# Substitutions in a minibinder against a DUF3598 protein

The target is a DUF3598 domain-containing protein from Cyanophyceae.

Target sequence: MKESSNNLYIPEQTTKKSLETFKVLPHFVGRWEGNWVCMDADAIEIKRFTAILNQNIVDNQWVQTNENFFADGKTETLHFFGKPISDDIVFLESPDIPYCNFKMLIQELSDNIILLRVWDKLTGAPLATETIHLISLNHRVRTIQQFNPPDGNLRGFMIINEKRTNDI

Starting binder: MTEEEKKLEARKQMYKIFSENRDAFKKVEDEDEALALMRKLVAEAGKDIPDEDIKEFVTIIMSMPI

Predicted structure:
Amino acid sequence: MKESSNNLYIPEQTTKKSLETFKVLPHFVGRWEGNWVCMDADAIEIKRFTAILNQNIVDNQWVQTNENFFADGKTETLHFFGKPISDDIVFLESPDIPYCNFKMLIQELSDNIILLRVWDKLTGAPLATETIHLISLNHRVRTIQQFNPPDGNLRGFMIINEKRTNDI
Amino acid sequence: MTEEEKKLEARKQMYKIFSENRDAFKKVEDEDEALALMRKLVAEAGKDIPDEDIKEFVTIIMSMPI
């Protein structure tokens, strides 16, 4: 009797995807401070804020907080959690509004660059792209493009220099 | 029309309104101003969009990058 016994498939062994073996993300672990400079599509500065990012790998999960400090004295803290879905891609999510409505992916592009892509989960509309370039151990540059759905025309962009700081 | 389909349609309508009025949205300084503007524009367009969906949309367009 050989009903389905040969579907005792021996699948290609599922390789554990470890964040620690990523080329860039392990070097982003730590505390980063930067000034986020926001510009419209004509490259005119419209506002700026400071932020502190804490990024860690805990039990093969990317754990990140963004603490934003705005010019009017308001603050916000955002939480992001990521799981590896391939050797170079992390699926990122957040419980915070409105980020819980976003599809977010981190993709490593090289030994020192990541690309973050963000969509409206409901419509599939692209909302933003970010590139983060690791310049040196304690210095990275982030550039961000924000889009106007549904056409995807450039709404504005940001440039950020981030410095690693001591969290001890 | 399901509730999900209504929500999707409302979101698409609000993206269109936002895109058509981007210069006005450049001038808002906070979420309360953006909400007031979007409510006005939705009403002027004659769209029957629940206010909760308008509020959610405004949080999306006012959100900070990651």

None of these binders was made or assayed; every structure and outcome is a computed prediction.

## Ser63Arg

Ser63, in the binder's third helix, lies against target Pro98 and Tyr99. The predicted verdict on arginine here is strongly beneficial, and the mutant becomes the incumbent, the design on which further substitutions are made.

Arg63 packs against target Ile97 and Pro98. Nearby, binder Met64 trades target Phe49 for Phe102, and binder Ile60 gains target Asn101, while Glu56 now packs against that asparagine without a hydrogen bond. Arginine's long aliphatic stem probably covers this nonpolar patch better than serine can, though the surrounding rearrangement may contribute.

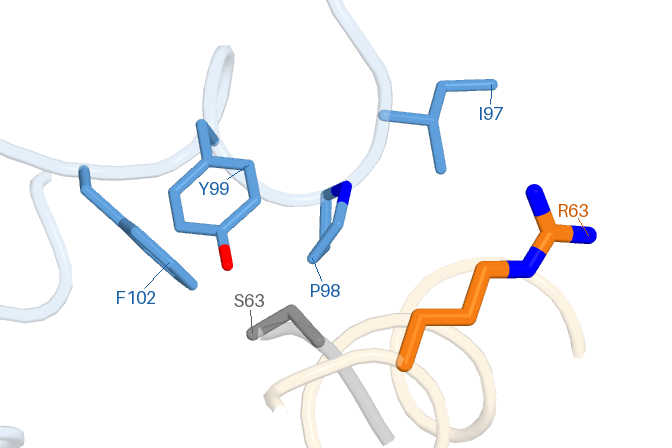
Ser63Arg, with the old side chain in gray, the new one in orange, and target Ile97, Pro98, Tyr99 and Phe102 in blue. Throughout, dashed lines are the polar contacts of just the one model drawn; the discussion ignores those that don't recur across predictions.

## Thr59Ala and Ile66Gln

In the incumbent, Thr59 touches target Ile97. The binder's C-terminal Ile66 lies against target Cys38, Gln146 and the strand from Arg155 to Met158, with backbone hydrogen bonds to Gln146 and Arg155. One would expect this double mutant to bind more weakly, and it is dropped.

Ala59 only grazes the target, and Gln66 exchanges the strand contacts for a backbone hydrogen bond to target Tyr99. Both positions lose packing, so this mutant alone cannot apportion the cost.

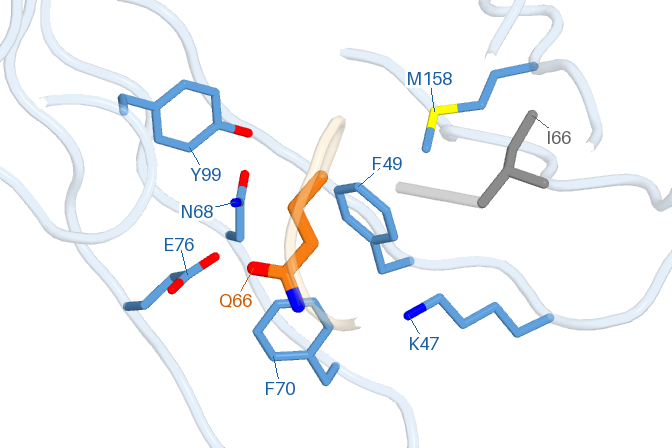
Ile66Gln, with the old binder laid onto the new pose, near target Lys47, Phe49, Tyr99 and Met158.

## Ile66Gln

Here only Ile66 changes, at its seat on the target strands around Gln146 and Met158. The computed call is worse, so the incumbent stands.

Gln66 makes only marginal contacts, and its binder neighbors let go too: Met64 of target Gln146, and Pro65 of target Lys47 and Phe49. The branched hydrocarbon seems to anchor the whole tail in a way that a polar amide cannot.

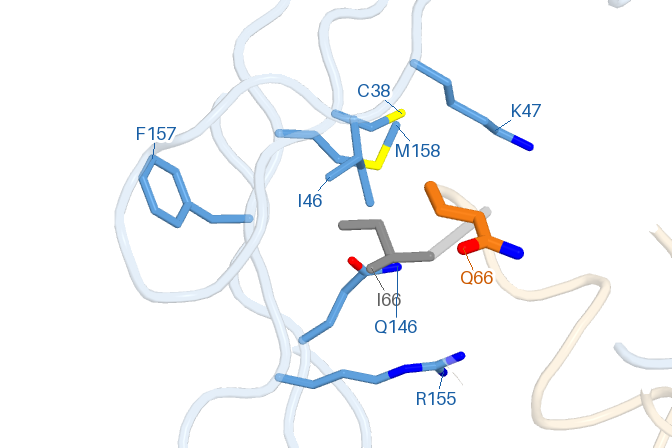
Ile66Gln among target Cys38, Gln146, Arg155, Phe157 and Met158.

## Leu8Val and Lys16Tyr

In the binder's first helix, Leu8 rests on target Leu122 and Thr123, while Lys16 just brushes target Pro150. This mutant is predicted to bind more tightly, and both substitutions join Arg63 in the new incumbent.

Val8 keeps the same partners, and Tyr16 still hardly reaches Pro150. Binder Lys12 gains target Thr123, while Pro65 loses target Phe49. The helix may sit a little differently, but the contacts do not really explain the gain or assign it to either substitution.

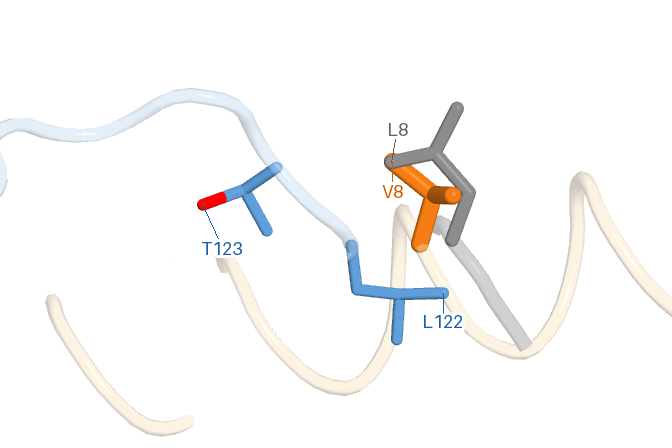
Leu8Val beside target Leu122 and Thr123.

## Lys7Arg and Ile66Gln

Binder Lys7 leans on target Leu122, and Ile66 on target Gln146 and Arg155 through Met158. After these substitutions, the modelled binder holds on more loosely than the incumbent, and neither is kept.

Arg7 retains Leu122, whereas Gln66 finds no stable partner and binder Pro65 loses its backbone hydrogen bond to target Lys47. Given the single Ile66Gln mutant, the tail is the likelier cause.

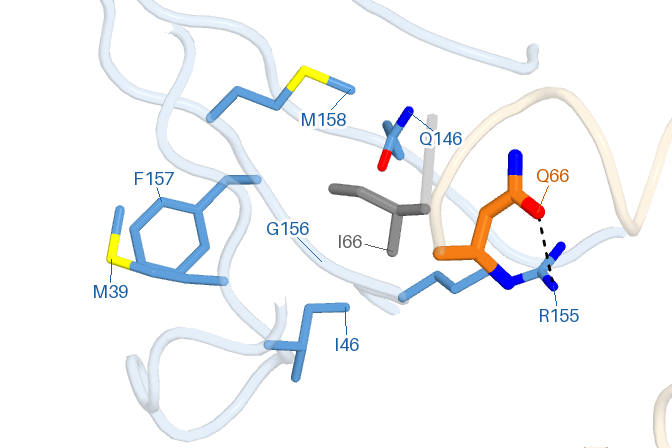
Ile66Gln with target Gln146 and Arg155 through Met158.

## Lys7Arg and Thr59Ala

These binder residues sit on separate helices, Lys7 against target Leu122 and Thr59 against target Ile97. Placed in the incumbent, the two substitutions shift predicted binding unfavorably and are set aside.

Arg7 again preserves its contact, but Ala59 scarcely reaches target Ile97 or Pro98. Alanine is probably too short to fill the space threonine occupies.

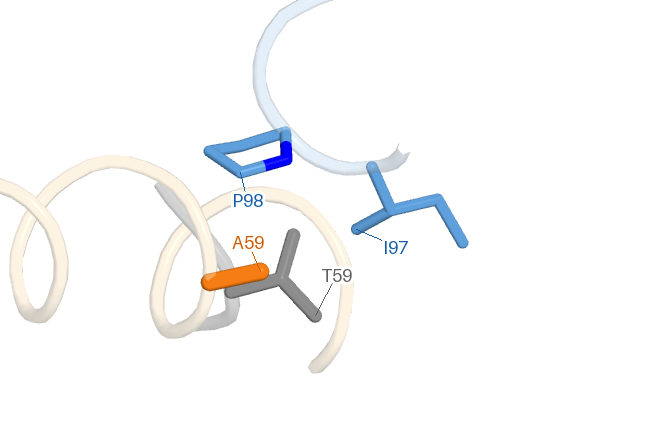
Thr59Ala opposite target Ile97 and Pro98.

## Ile66Gln with Val8 and Tyr16 in place

Glutamine now replaces Ile66 alone in the current incumbent, where the isoleucine covers target Gln146 and the Arg155 strand. The predicted verdict is detrimental, and isoleucine stays.

Gln66 skims several target residues without settling on any. The binder's Met64 and Pro65 again release target Gln146 and Lys47, so the altered first helix apparently leaves the tail just as dependent on its anchor.

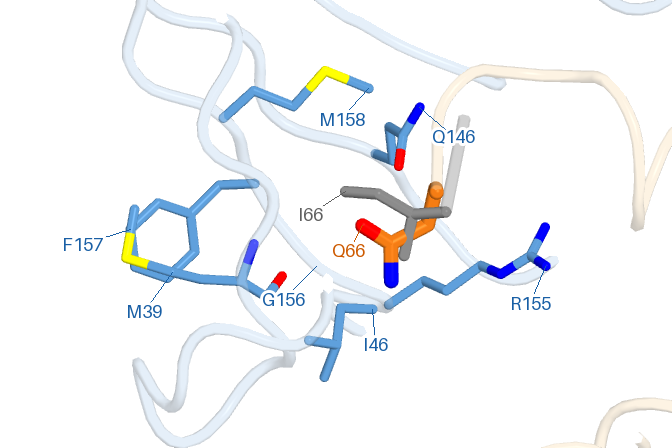
Ile66Gln near target Met39, Ile46, Gln146, Arg155 and Met158.

## Thr59Ala

This mutant isolates binder Thr59, whose one packing partner is target Ile97. One would expect it to bind far more weakly than the incumbent, so threonine is retained.

Ala59 all but loses Ile97, and the disturbance spreads. Binder Arg63 leaves Ile97 for target Tyr99 and a salt bridge with target Glu76, while Met64 loses target Phe102 and Pro65 its bond to target Lys47. Thr59 may set the position of the helix end, and the new salt bridge evidently does not compensate. Why the predicted loss is milder alongside Lys7Arg is unclear.

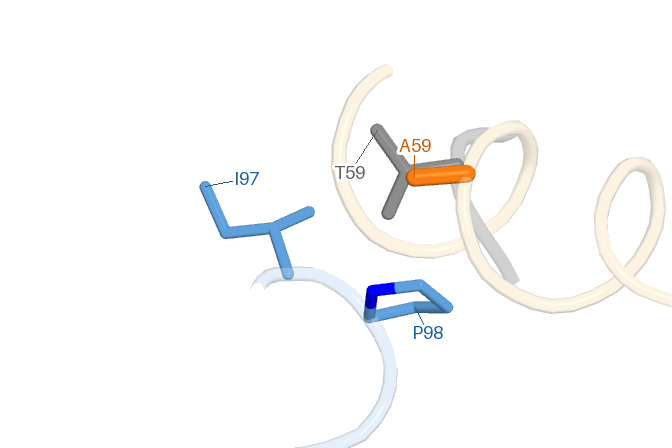
Thr59Ala next to target Ile97 and Pro98.

## Glu4Phe and Lys7Gln

Near the binder's N-terminus, Glu4 grazes target Leu122 and Lys7 packs against it. The computed call is no real difference, and the incumbent remains.

Phe4 and Gln7 both pack against Leu122. The binder already covers that leucine with Val8 and Arg11, so another ring at the rim perhaps has little to add.

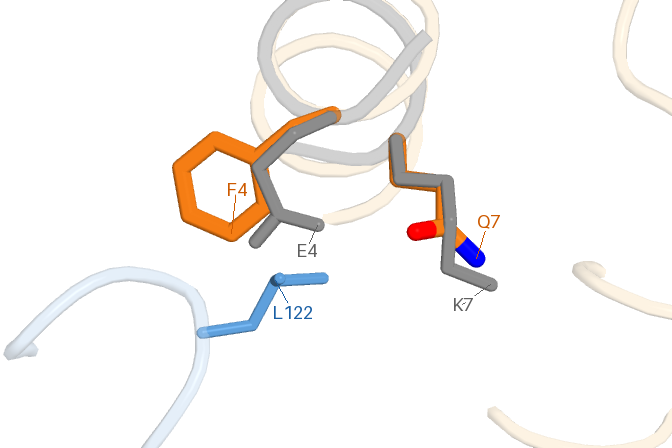
Glu4Phe and Lys7Gln around target Leu122.

## Arg22Glu

Arg22, in the binder's first helix, touches target Asn148 and Arg155, bringing two positive charges close together. With glutamate here, the binder is predicted to bind much like the incumbent, and the change is not adopted.

Glu22 hydrogen-bonds to Asn148 but forms no salt bridge with Arg155. Relief of the repulsion may be offset by lost packing, or the position may simply matter little.

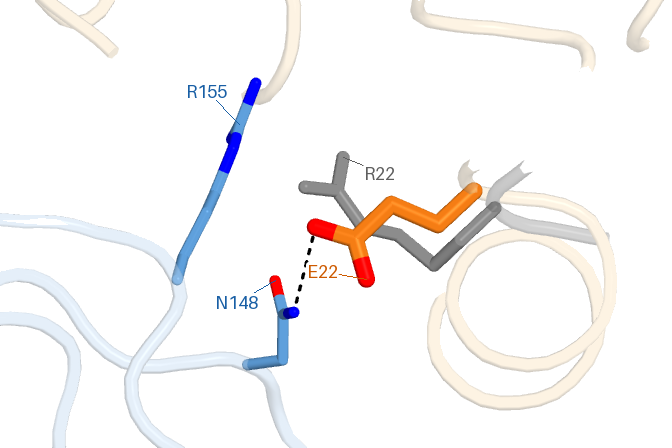
Arg22Glu with target Asn148 and Arg155.

## Met14Gln and Ile66Gln

Met14, in the binder's first helix, has no persistent target contact, while Ile66 sits on the target's Gln146 and Arg155 strands. After both become glutamine, the binder's predicted hold is looser, and the mutant is discarded.

Gln14 stays out of the interface, and Gln66 makes only glancing contacts. Binder Pro65 switches its backbone hydrogen bond from target Lys47 to Gln146. Losing Ile66 could explain the result by itself, so we learn little about Met14.

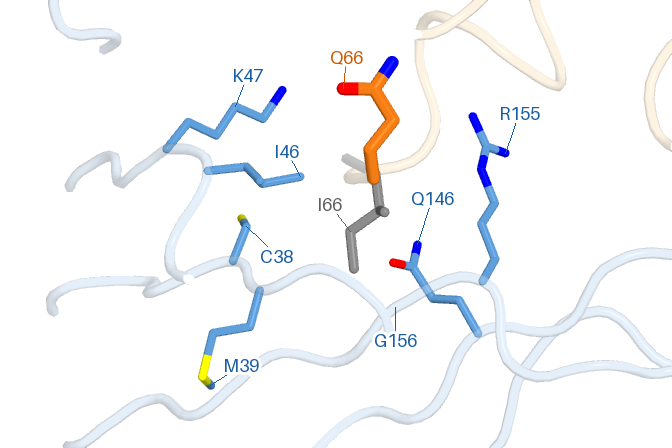
Ile66Gln near target Ile46, Lys47, Gln146 and Arg155.

## Ile60Arg and Met64Asp

Binder Ile60 and Met64 share target Phe102, and also touch target Asn101 and Gln146 respectively. Introduced into the incumbent, these substitutions shift predicted binding very unfavorably and are rejected.

The mutant cannot be placed reliably on the target, so there are no new contacts to interpret. Burying charges against a phenyl ring would plausibly carry a heavy desolvation cost, though either substitution could dominate.

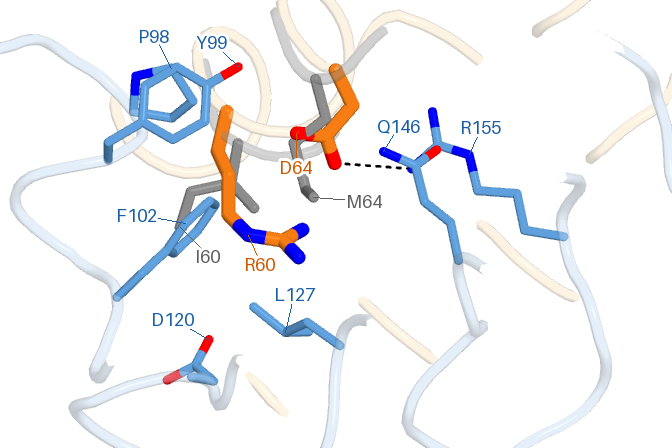
Ile60Arg and Met64Asp with target Tyr99, Phe102, Leu127 and Gln146.

## Tyr16Leu

Binder Tyr16 sits at the very edge of contact with target Pro150. The predicted verdict on leucine is inconsequential, so tyrosine carries forward.

Leu16 does pack against Pro150, to no evident benefit. The position seems peripheral, with no particular need for an aromatic ring.

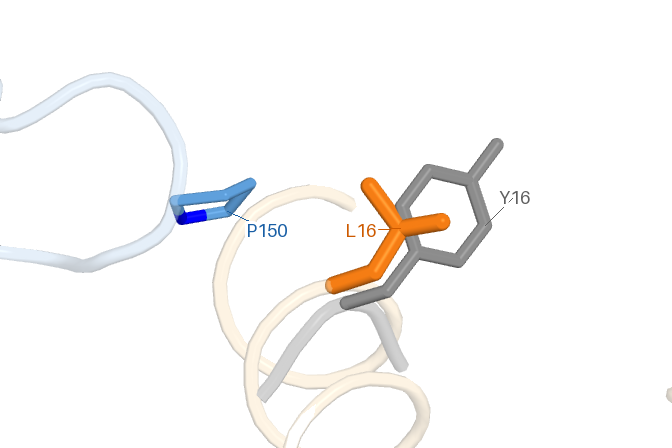
Tyr16Leu beside target Pro150.

## Tyr15Ala and Arg63Lys

Binder Tyr15 hydrogen-bonds to target Asp120 and packs against it, Leu127 and Pro149; Arg63 covers target Ile97 and Pro98. One would expect this mutant to bind much more weakly, and the incumbent is unchanged.

The binder shifts on the target. Ala15 touches only target Pro149 and Pro150, Lys63 keeps only Pro98, and Met64 loses both its partners. Removing the tyrosine probably leaves a gap, but lysine's shorter reach may also count.

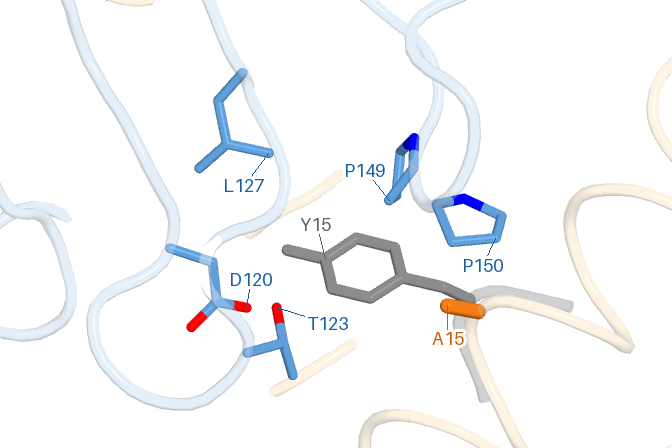
Tyr15Ala among target Asp120, Leu127, Pro149 and Pro150.

## Arg22Leu

Leucine removes the charge from binder Arg22, which lies against target Asn148 and Arg155. The computed call is essentially no difference, and arginine stays.

Leu22 makes only faint contact with Asn148. With positive, negative and nonpolar side chains faring alike, this position probably contributes little.

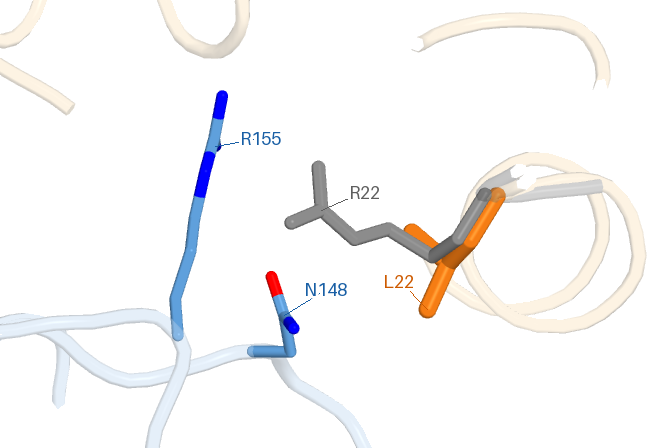
Arg22Leu near target Asn148 and Arg155.

## Ile66Ala

Alanine trims binder Ile66, which spans target Gln146 and Arg155 through Met158, to a methyl group. This binder is predicted to bind more loosely and is not kept.

Ala66 touches only target Gly156. Binder Pro65 moves from target Lys47 to Phe49 and Gln146, and Met64 loses Gln146. Since both alanine and glutamine fall short, the site appears to need bulk as well as hydrophobicity.

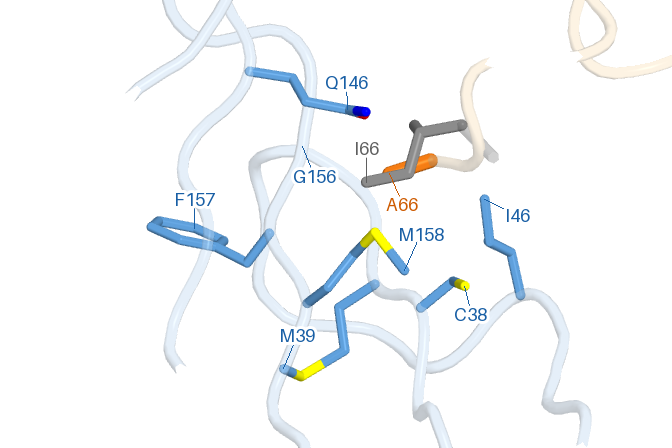
Ile66Ala with target Gln146, Gly156, Phe157 and Met158.

## Glu4Pro and Glu56Pro

Glu4, in the binder's first helix, brushes target Leu122, and Glu56, in the third, rests on target Asn101. After both become proline, the binder is predicted to hold on far more loosely, so the glutamates remain.

Neither proline keeps a steady contact. Binder Thr59 loses target Ile97, and Tyr15 stops packing against target Asp120. Proline lacks the amide hydrogen that a helix uses beyond its first turn, making position 56 the likelier culprit, although the two are not separated.

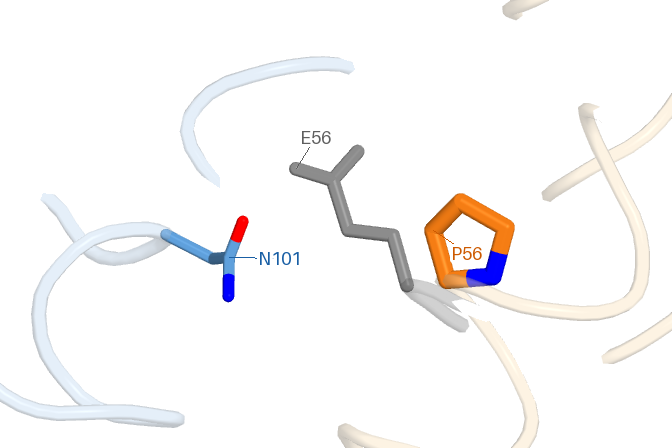
Glu56Pro beside target Asn101.

## Tyr15Phe and Glu56Leu

This mutant removes the hydroxyl from binder Tyr15, the hydrogen-bond partner of target Asp120, and replaces Glu56 beside target Asn101 with leucine. In the incumbent, the pair shifts predicted binding sharply for the worse and is dropped.

The pose moves. Phe15 packs against target Leu127, Pro149 and Pro150 but loses Asp120; Leu56 keeps Asn101, while Arg63 loses target Ile97. Both mutants lacking Tyr15 shift, suggesting that its hydrogen bond fixes the binder's register, but each carries a second substitution.

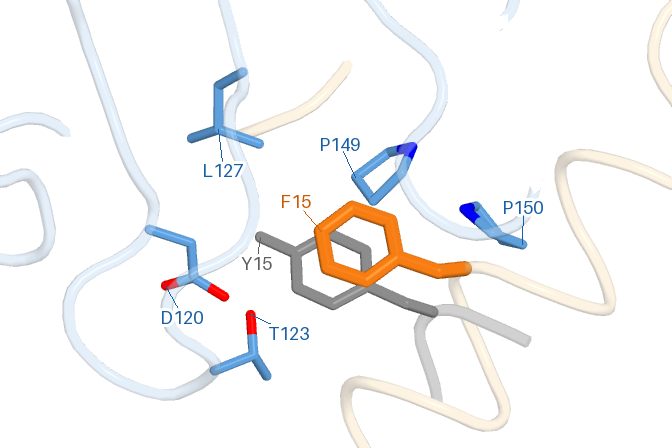
Tyr15Phe among target Asp120, Leu127, Pro149 and Pro150.

## The design with Leu8Val, Lys16Tyr and Ser63Arg

The best design carries these three substitutions. It is predicted to bind far better than the starting binder, and its interface is modelled with confidence.

Final binder: MTEEEKKVEARKQMYYIFSENRDAFKKVEDEDEALALMRKLVAEAGKDIPDEDIKEFVTIIMRMPI

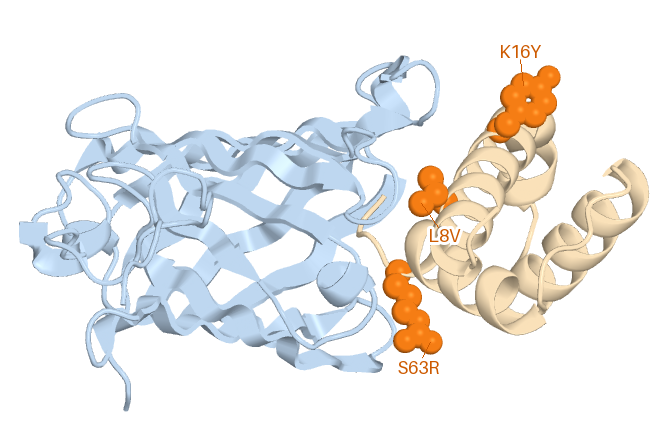
The whole final complex, with the target in pale blue, the binder in pale orange, and the Leu8Val, Lys16Tyr and Ser63Arg side chains as orange spheres.

## What this target wants from a binder

The predictions most clearly favor close packing by the binder's third helix and tail. Single substitutions support arginine over serine at 63, against target Ile97 and Pro98; threonine over alanine at 59, against Ile97; and a bulky hydrophobe, isoleucine, at 66, against target Gln146 and Arg155 through Met158.

On the weaker evidence of double mutants, they favor nonpolar residues at binder positions 60 and 64 around target Phe102, and tyrosine at 15 bonded to target Asp120. Binder Arg11 forms a salt bridge with that aspartate but is never varied. Val8 and Tyr16 help as a pair, though leucine serves about as well at 16. Position 22 tolerates varied chemistry, and Phe4 with Gln7 makes little difference.

The predictions argue against a small or polar residue at binder position 66, truncating Thr59, charging 60 and 64 together and, less certainly, removing the Tyr15 hydroxyl or putting proline in the helices.